Designing a nanobody against the phosphatase PGAM5

An arginine on a β-strand, close to a helix bearing several glutamates, was the most distinctive residue of this site on the mitochondrial serine/threonine phosphatase PGAM5. All structures and binding effects described here were computed, and none was measured.

Target sequence: MKNDNRSPEFLLNAKKYDKASDAEKKKMDEEVKATATRHIILIRHGQYVMDSEKKNLTPLGREQAALVGKRLADSGLKFDGLVMSTMARATETAEIILERMPELKRISCSLLEEGPPYPPVPAVDHWKPPHSEFFSESARIESAFRRHIHRAPPSQKEDSHEIIVCHANVIRYFVCRYVPTSWLIC

Starting nanobody (VHH): EVQLQASGGGLVQAGGSLRLSCAASGSLSSFETLAWYRQSPGKERELVAKSFNGYIRYADSVKGRFTISNDAAKNTVDLQMNSLKPEDTAVYYCNARSYGTVDNPRGNENVWGQGTQVTVSS

Here is the predicted structure of the unmutated complex.
Amino acid sequence: MKNDNRSPEFLLNAKKYDKASDAEKKKMDEEVKATATRHIILIRHGQYVMDSEKKNLTPLGREQAALVGKRLADSGLKFDGLVMSTMARATETAEIILERMPELKRISCSLLEEGPPYPPVPAVDHWKPPHSEFFSESARIESAFRRHIHRAPPSQKEDSHEIIVCHANVIRYFVCRYVPTSWLIC
Amino acid sequence: EVQLQASGGGLVQAGGSLRLSCAASGSLSSFETLAWYRQSPGKERELVAKSFNGYIRYADSVKGRFTISNDAAKNTVDLQMNSLKPEDTAVYYCNARSYGTVDNPRGNENVWGQGTQVTVSS
Repeated sequence: MKNDNRSPEFLLNAKKYDKASDAEKKKMDEEVKATATRHIILIRHGQYVMDSEKKNLTPLGREQAALVGKRLADSGLKFDGLVMSTMARATETAEIILERMPELKRISCSLLEEGPPYPPVPAVDHWKPPHSEFFSESARIESAFRRHIHRAPPSQKEDSHEIIVCHANVIRYFVCRYVPTSWLIC
Repeated sequence: EVQLQASGGGLVQAGGSLRLSCAASGSLSSFETLAWYRQSPGKERELVAKSFNGYIRYADSVKGRFTISNDAAKNTVDLQMNSLKPEDTAVYYCNARSYGTVDNPRGNENVWGQGTQVTVSS
């Protein structure tokens, strides 16, 4: 999937679609249906022990992960892969999810690690990290976004369902980056 | 290239014990996940026990009766099964798994051993 977003030739233009006749909309819709779609399922890791060196999942966090795994396995969807953050709480969550899908390919990605891509809005009085941290973390998380959140390549003929196990700030960044929203809501 | 061979199955009376052993042709320390699965006729393969980065999980049906362990001297992953019940009757499979990284996706390996039959008579 690397570099697949460099050729966005078949993206529907929203302005053109909004102005199209009903017949033209139907044709545009059929073209999109003929193009493969990547369905990305974003999963936040389970509850973890914040005050420990390892920051592993709590017993409740493991139960949360097992329930998510059961829901995914029972969904009737056929998954094509799982990508997980390298942090222990995310890898442990992913491994528990995958107990019910032992054949599913799993890949680790350090770009998906937790970090603060923005200063909070409104500001949080007790949390003031260095400005350089926001700058470098936003660049890293944007790289994660571009690596993982992109259109299906032209070579992909069938829809896919892909799982990403990561963290709250990364998920928030991806949702806000993908959909034009006020970052005050994010 | 690592190959796994499970052994130790057999016929045992209810309440008895068996120890399954999974020998590896290469170092087991290169895998993130070592596991035992089982499959009864007409059912899907299900997890019995798993070891991942020092974390151990058991299926609810075997907790307190089964123990997974790594024997570094023999280069095996073992499953000690105590207080066996007829519902434990199945073919048992060992599994070793590593995951790839974004930079090395070919590090993703999934190796299964041959099954070993466990039959628990009532």

Residues are numbered sequentially along each chain, without an antibody numbering scheme. Each trial modified the running best, and its changes were carried forward only where stated.

1. T101W enlarged a CDR3 threonine that only grazed target I107 and S108. Computed binding went down. The tryptophan lay against target T86 and S108, but binder R97 lost its hydrogen bond to the target L104 backbone, so the bulk may have disturbed the loop's fit.

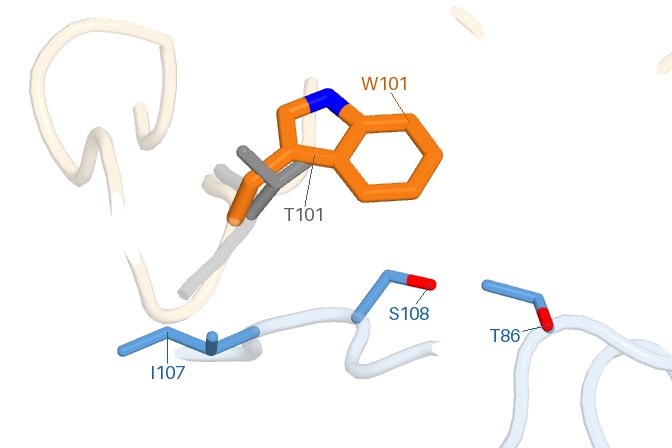
T101W beside target T86, I107 and S108, with the old side chain gray, the new one orange and target residues blue. Throughout, dashed lines are the polar contacts of just the one model drawn; some don't hold up in repeat predictions, and the text doesn't count them.

2. G100Y replaced a CDR3 glycine whose backbone hydrogen-bonded to the backbone of target R106 and S108. The variant underperformed badly in silico and could not be placed reliably on the target. This strand-like pairing probably left no room for a side chain.

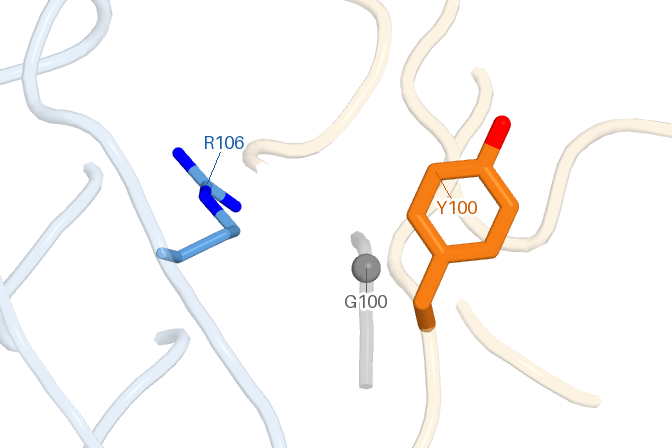
G100Y with target R106.

3. Y55K exchanged a CDR2 tyrosine that rested against target R62. Computed binding went up, and this became the running best. The lysine merely brushed target N56, but binder T33 gained a hydrogen bond to target R106, binder Y37 one to the target E99 backbone, and binder R97 a salt bridge to target E95. Binder K50 lost its bridge to E95, and R97 its bond to target L104. The benefit may have been indirect.

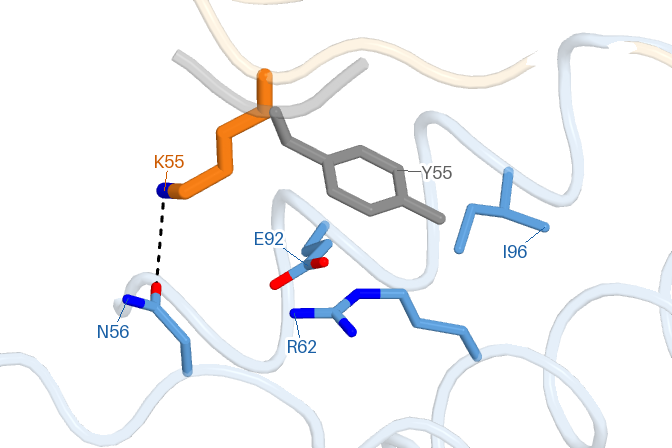
Y55K among target N56, R62, E92 and I96.

4. F52Y added a hydroxyl to the CDR2 ring lying against target helix residues T91 and E95. It underperformed the running best in silico. The tyrosine kept E95 but lost T91, although binder K50 regained its E95 bridge. The polar tip may have kept the ring from seating well.

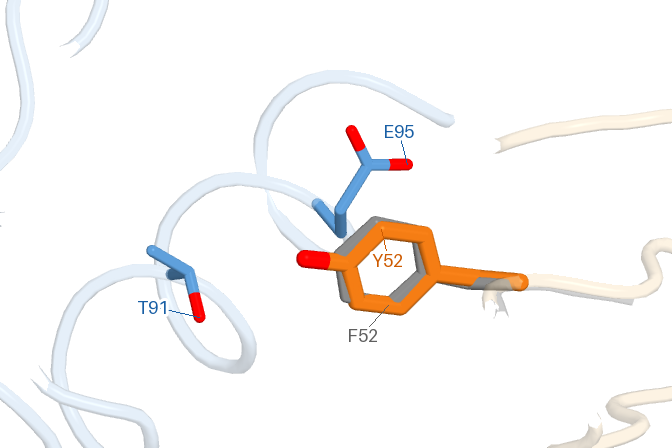
F52Y with target T91 and E95.

5. R57K altered a CDR2 arginine that leaned on target I96 and E99 and formed a salt bridge with the latter. Computed binding went down sharply. Lysine kept the bridge but lost I96, binder K50 lost its bond to the target E95 backbone, and binder K55 sat near the like-charged target R62. Charge alone apparently could not replace arginine's reach and flat guanidinium group.

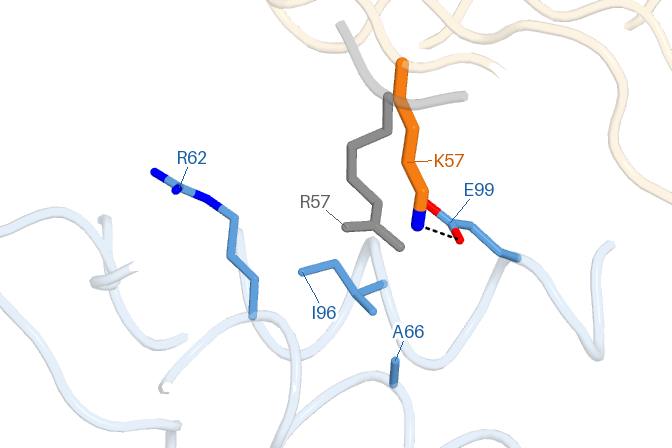
R57K with target R62, A66, I96 and E99.

6. V102P changed a CDR3 valine that touched target I107, C109 and R147 and paired with the target S108 backbone. This design outperformed the running best in silico and replaced it. Proline kept I107 and C109, and its backbone hydrogen-bonded to R147. The S108 bond disappeared, as did some binder R97 contacts, including the bridge to target E95. A stiffer loop may have outweighed those losses.

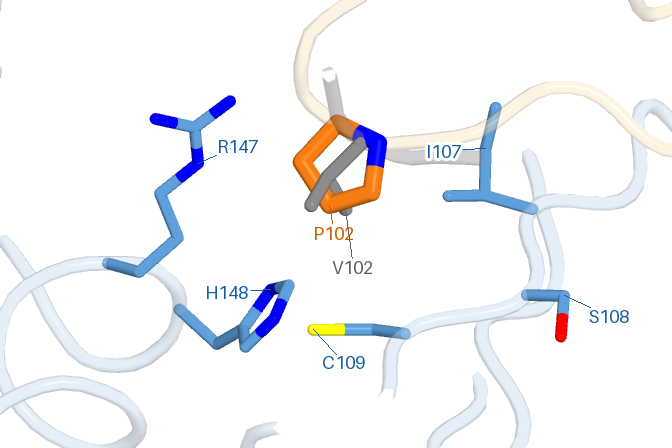
V102P with target I107, S108, C109 and R147.

7. P102G+N110I removed that proline from beside target I107 and C109, along with a CDR3 asparagine hydrogen-bonded to target E103 and the backbone of the target's own P102. Computed binding went down. Glycine restored the bond to target S108 but lost the nonpolar contacts, while isoleucine touched E103 without hydrogen bonding. Either change could have been responsible.

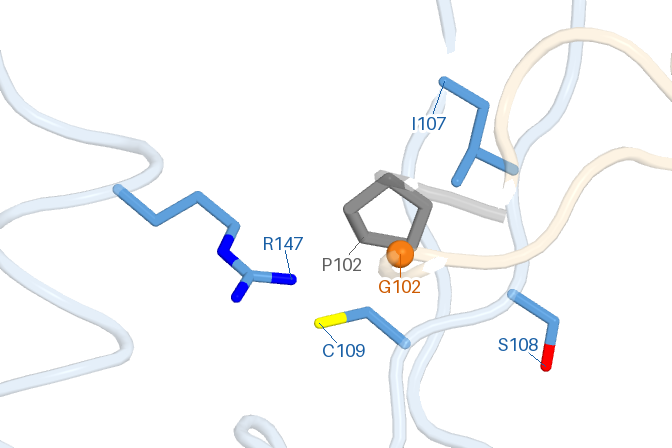
P102G with target I107, S108, C109 and R147.

8. G100N put a modest polar side chain on the glycine paired with target R106 and S108. Computed binding went down steeply, and no dependable binding mode emerged. Asparagine is smaller than tyrosine and tolerates some glycine-like backbone angles, which strengthened the case for a lack of space.

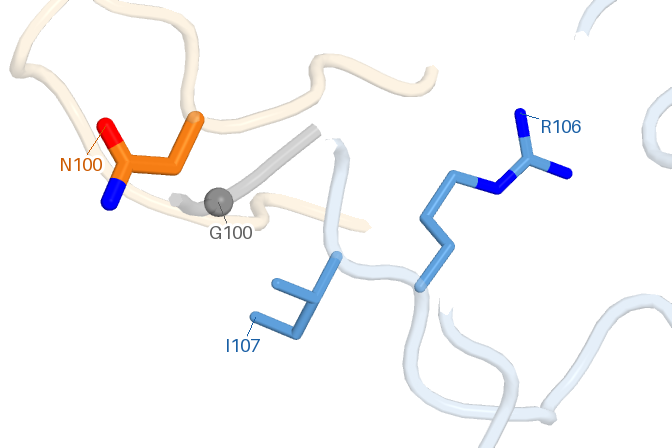
G100N laid onto the earlier design's pose, with target R106 and I107.

9. F52L+N108S changed the ring against target T91 and E95, plus a CDR3 asparagine that touched target K105 and bonded to the target R106 backbone. The pair underperformed by a wide margin in silico. Leucine kept only E95, serine kept only the R106 bond, and binder Y37 lost its bond to target E99. Both smaller side chains probably covered too little surface, though their effects were not separated.

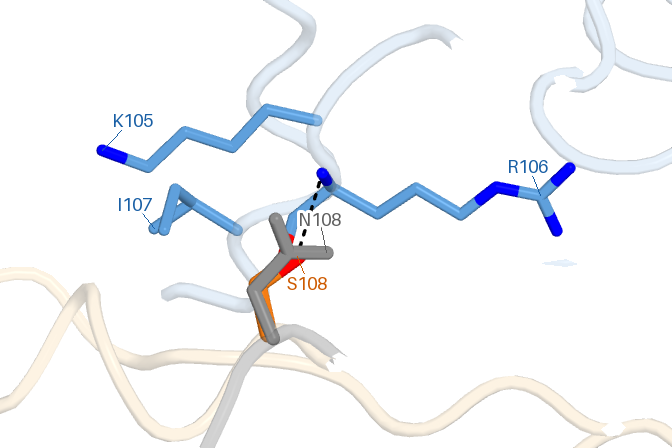
N108S with target K105, R106 and I107.

10. K50R swapped a CDR2 lysine that bridged target E95 and E99 and hydrogen-bonded to the E95 backbone. Computed binding went down. Arginine retained only the E99 bridge, and new contacts from binder R97 did not compensate. Lysine's compact charged tip seemed to fit better between the glutamates.

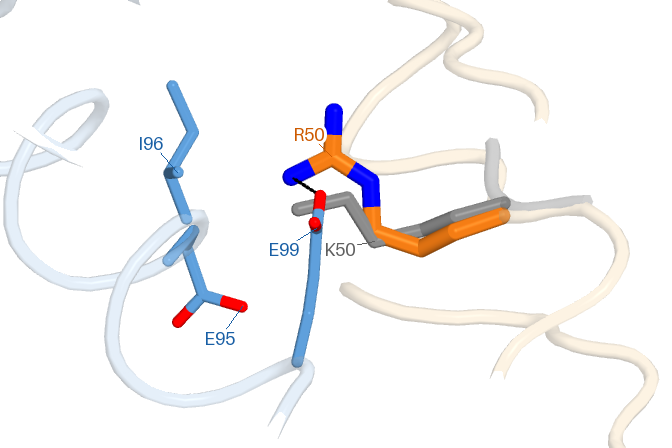
K50R with target E95, I96 and E99.

11. F52R+G100L replaced both the ring on target T91 and E95 and the glycine bonded to target R106 and S108. The variant underperformed severely in silico, with no trustworthy placement. Earlier trials made G100L the likelier cause, but F52R was not tested alone.

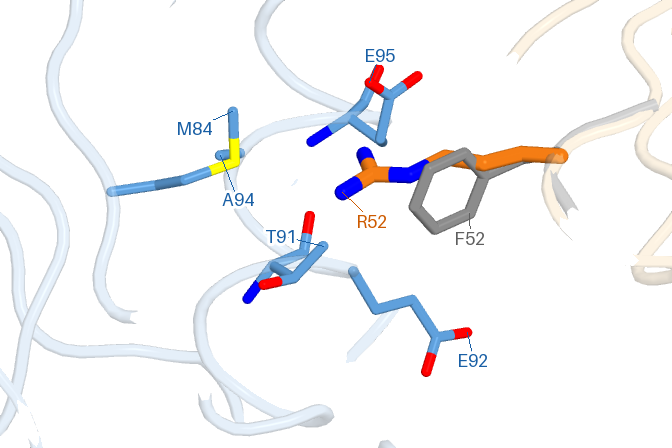
F52R laid onto the earlier design's pose, with target M84, T91, E92 and E95.

12. N108W put a large ring where the binder's asparagine met target K105 and the R106 backbone. Computed binding went far down. The nanobody shifted, the tryptophan lay against target P120, W127 and F134, and binder R97 came off target R106. Reaching that hydrophobic patch apparently came at the expense of the original fit.

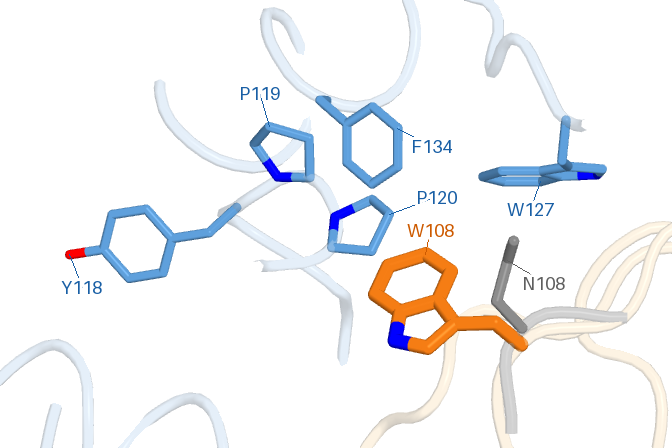
N108W with target P120, W127 and F134, the old binder laid onto the new pose.

13. G100M+N108F changed the glycine paired with target R106 and S108 and the asparagine beside target K105 and R106. This combination greatly underperformed the running best in silico. Its placement was too uncertain for contacts to be read, though added bulk had already been costly at each position.

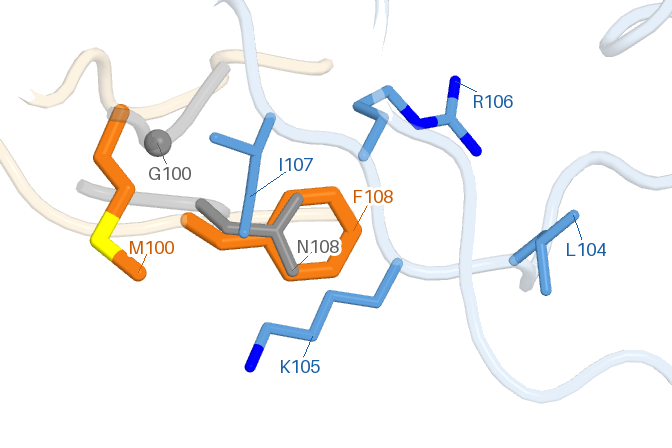
G100M+N108F with target L104, K105, R106 and I107.

14. R57V+Y99V shortened the arginine on target I96 and E99 and a CDR3 tyrosine lying across target M84, R106 and S108. Computed binding went down heavily. Binder V57 hardly reached E99, and binder V99 traded M84 for target I107. Binder T33 lost its bond to target E95, while binder K55 gained a bridge to target E92. Lost reach at either position could explain the drop.

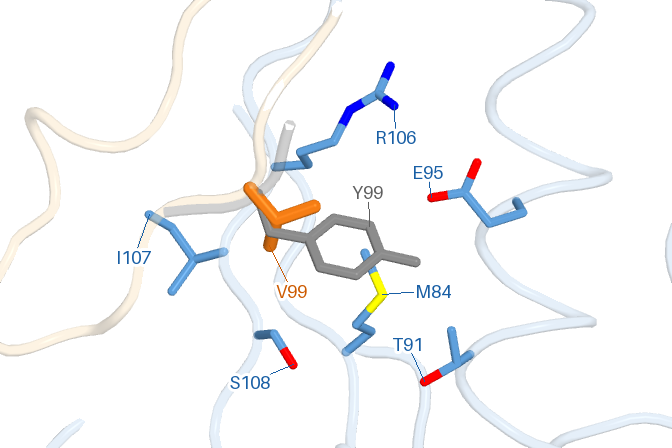
Y99V with target M84, R106, I107 and S108.

15. T33H replaced a CDR1 threonine hydrogen-bonded to target E95. In silico it underperformed drastically, and the complex had no well-defined arrangement. No contacts were available to explain this, but the imidazole ring may have been too large.

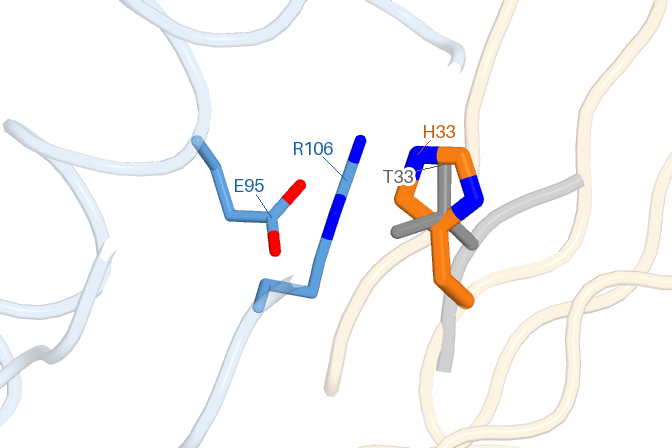
T33H with target E95 and R106.

16. R97Y changed a CDR3 arginine that lay against target R106 despite their like charges. Computed binding went down. Tyrosine kept that contact and bonded to the R106 backbone, but binder Y37 and N110 lost hydrogen bonds to target E99 and E103, respectively. Accommodating a rigid ring may have cost more than removing the repulsion saved.

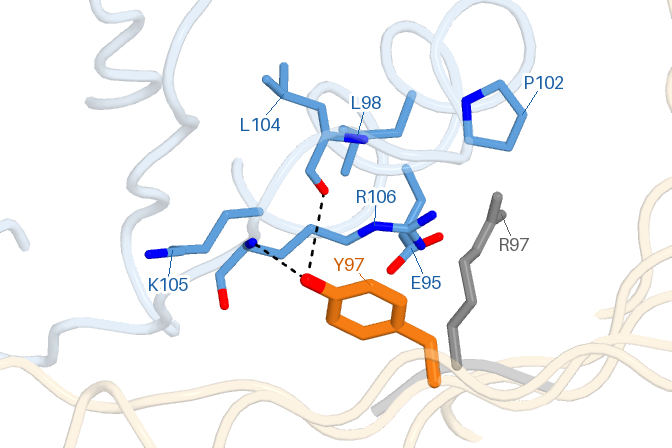
R97Y with target E95, L98, P102 and R106.

17. G100M alone gave a flexible side chain to the glycine bonded to target R106 and S108. Computed binding went down sharply, with no credible docked structure. This change was thus sufficient for a large loss without N108F, probably through crowding of the strand pairing.

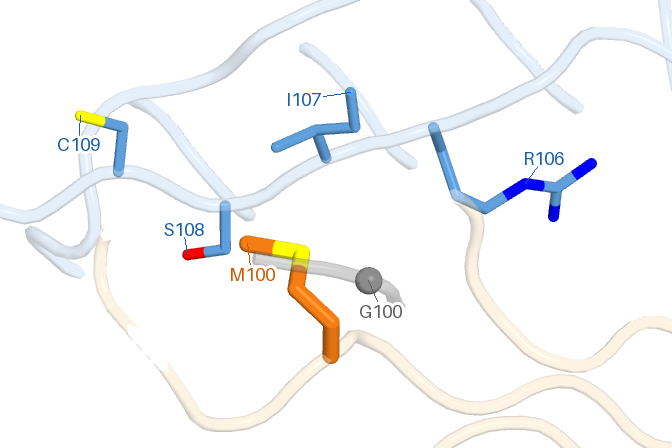
G100M with target R106, I107, S108 and C109.

18. L28I+R97V changed a CDR1 leucine with no lasting target contact and the arginine next to target R106. The pair outperformed the running best in silico and was kept. Isoleucine made no stable contact either, while valine touched R106 without a charge. Binder T33 and K50 settled against target E95, although K50 neared R106 and binder F52 lost target T91. The hydrogen bonds lost with R97Y vanished here too, so they alone could not explain that trial. Removing the repulsion with a small side chain plausibly helped, but neither change was isolated.

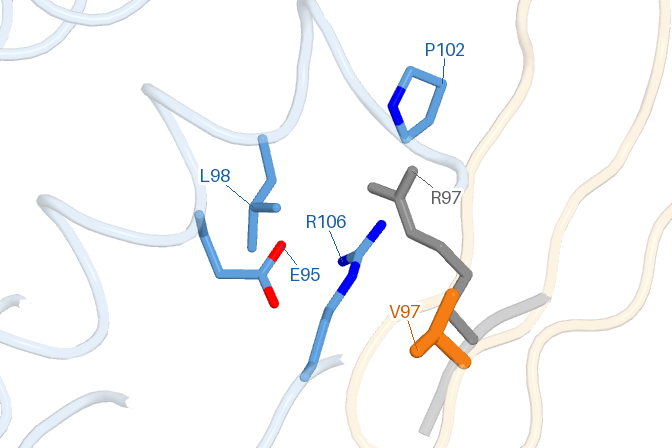
R97V with target E95, L98, P102 and R106.

The best design overall carried L28I+Y55K+R97V+V102P. It far outperformed the start in silico, and its interface was predicted with confidence.

Final sequence: EVQLQASGGGLVQAGGSLRLSCAASGSISSFETLAWYRQSPGKERELVAKSFNGKIRYADSVKGRFTISNDAAKNTVDLQMNSLKPEDTAVYYCNAVSYGTPDNPRGNENVWGQGTQVTVSS

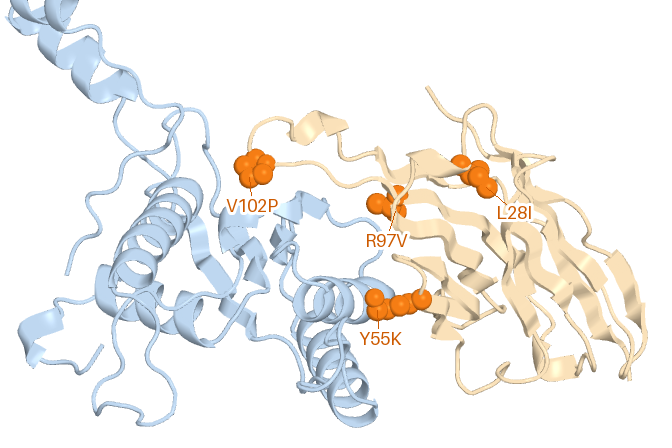
The final complex, with the target pale blue, the binder pale orange and side chains that differ from the start as orange spheres.

Along the target strand from R106 to C109, the predictions favored close backbone pairing by CDR3. That called for glycine at binder position 100, proline at 102 and asparagine at 108. Binder Y99, N110 and a small neutral residue at 97 were also preferred, on the weaker evidence of paired changes.

Against the target helix bearing E95 and E99, the predictions favored a binder with a small hydrogen-bonding T33, a nonpolar ring in F52, and positive charges from K50, K55 and R57. They argued against swapping lysine and arginine at binder positions 50 and 57, placing rings at 33, 97, 101 or 108, and above all adding a side chain at 100.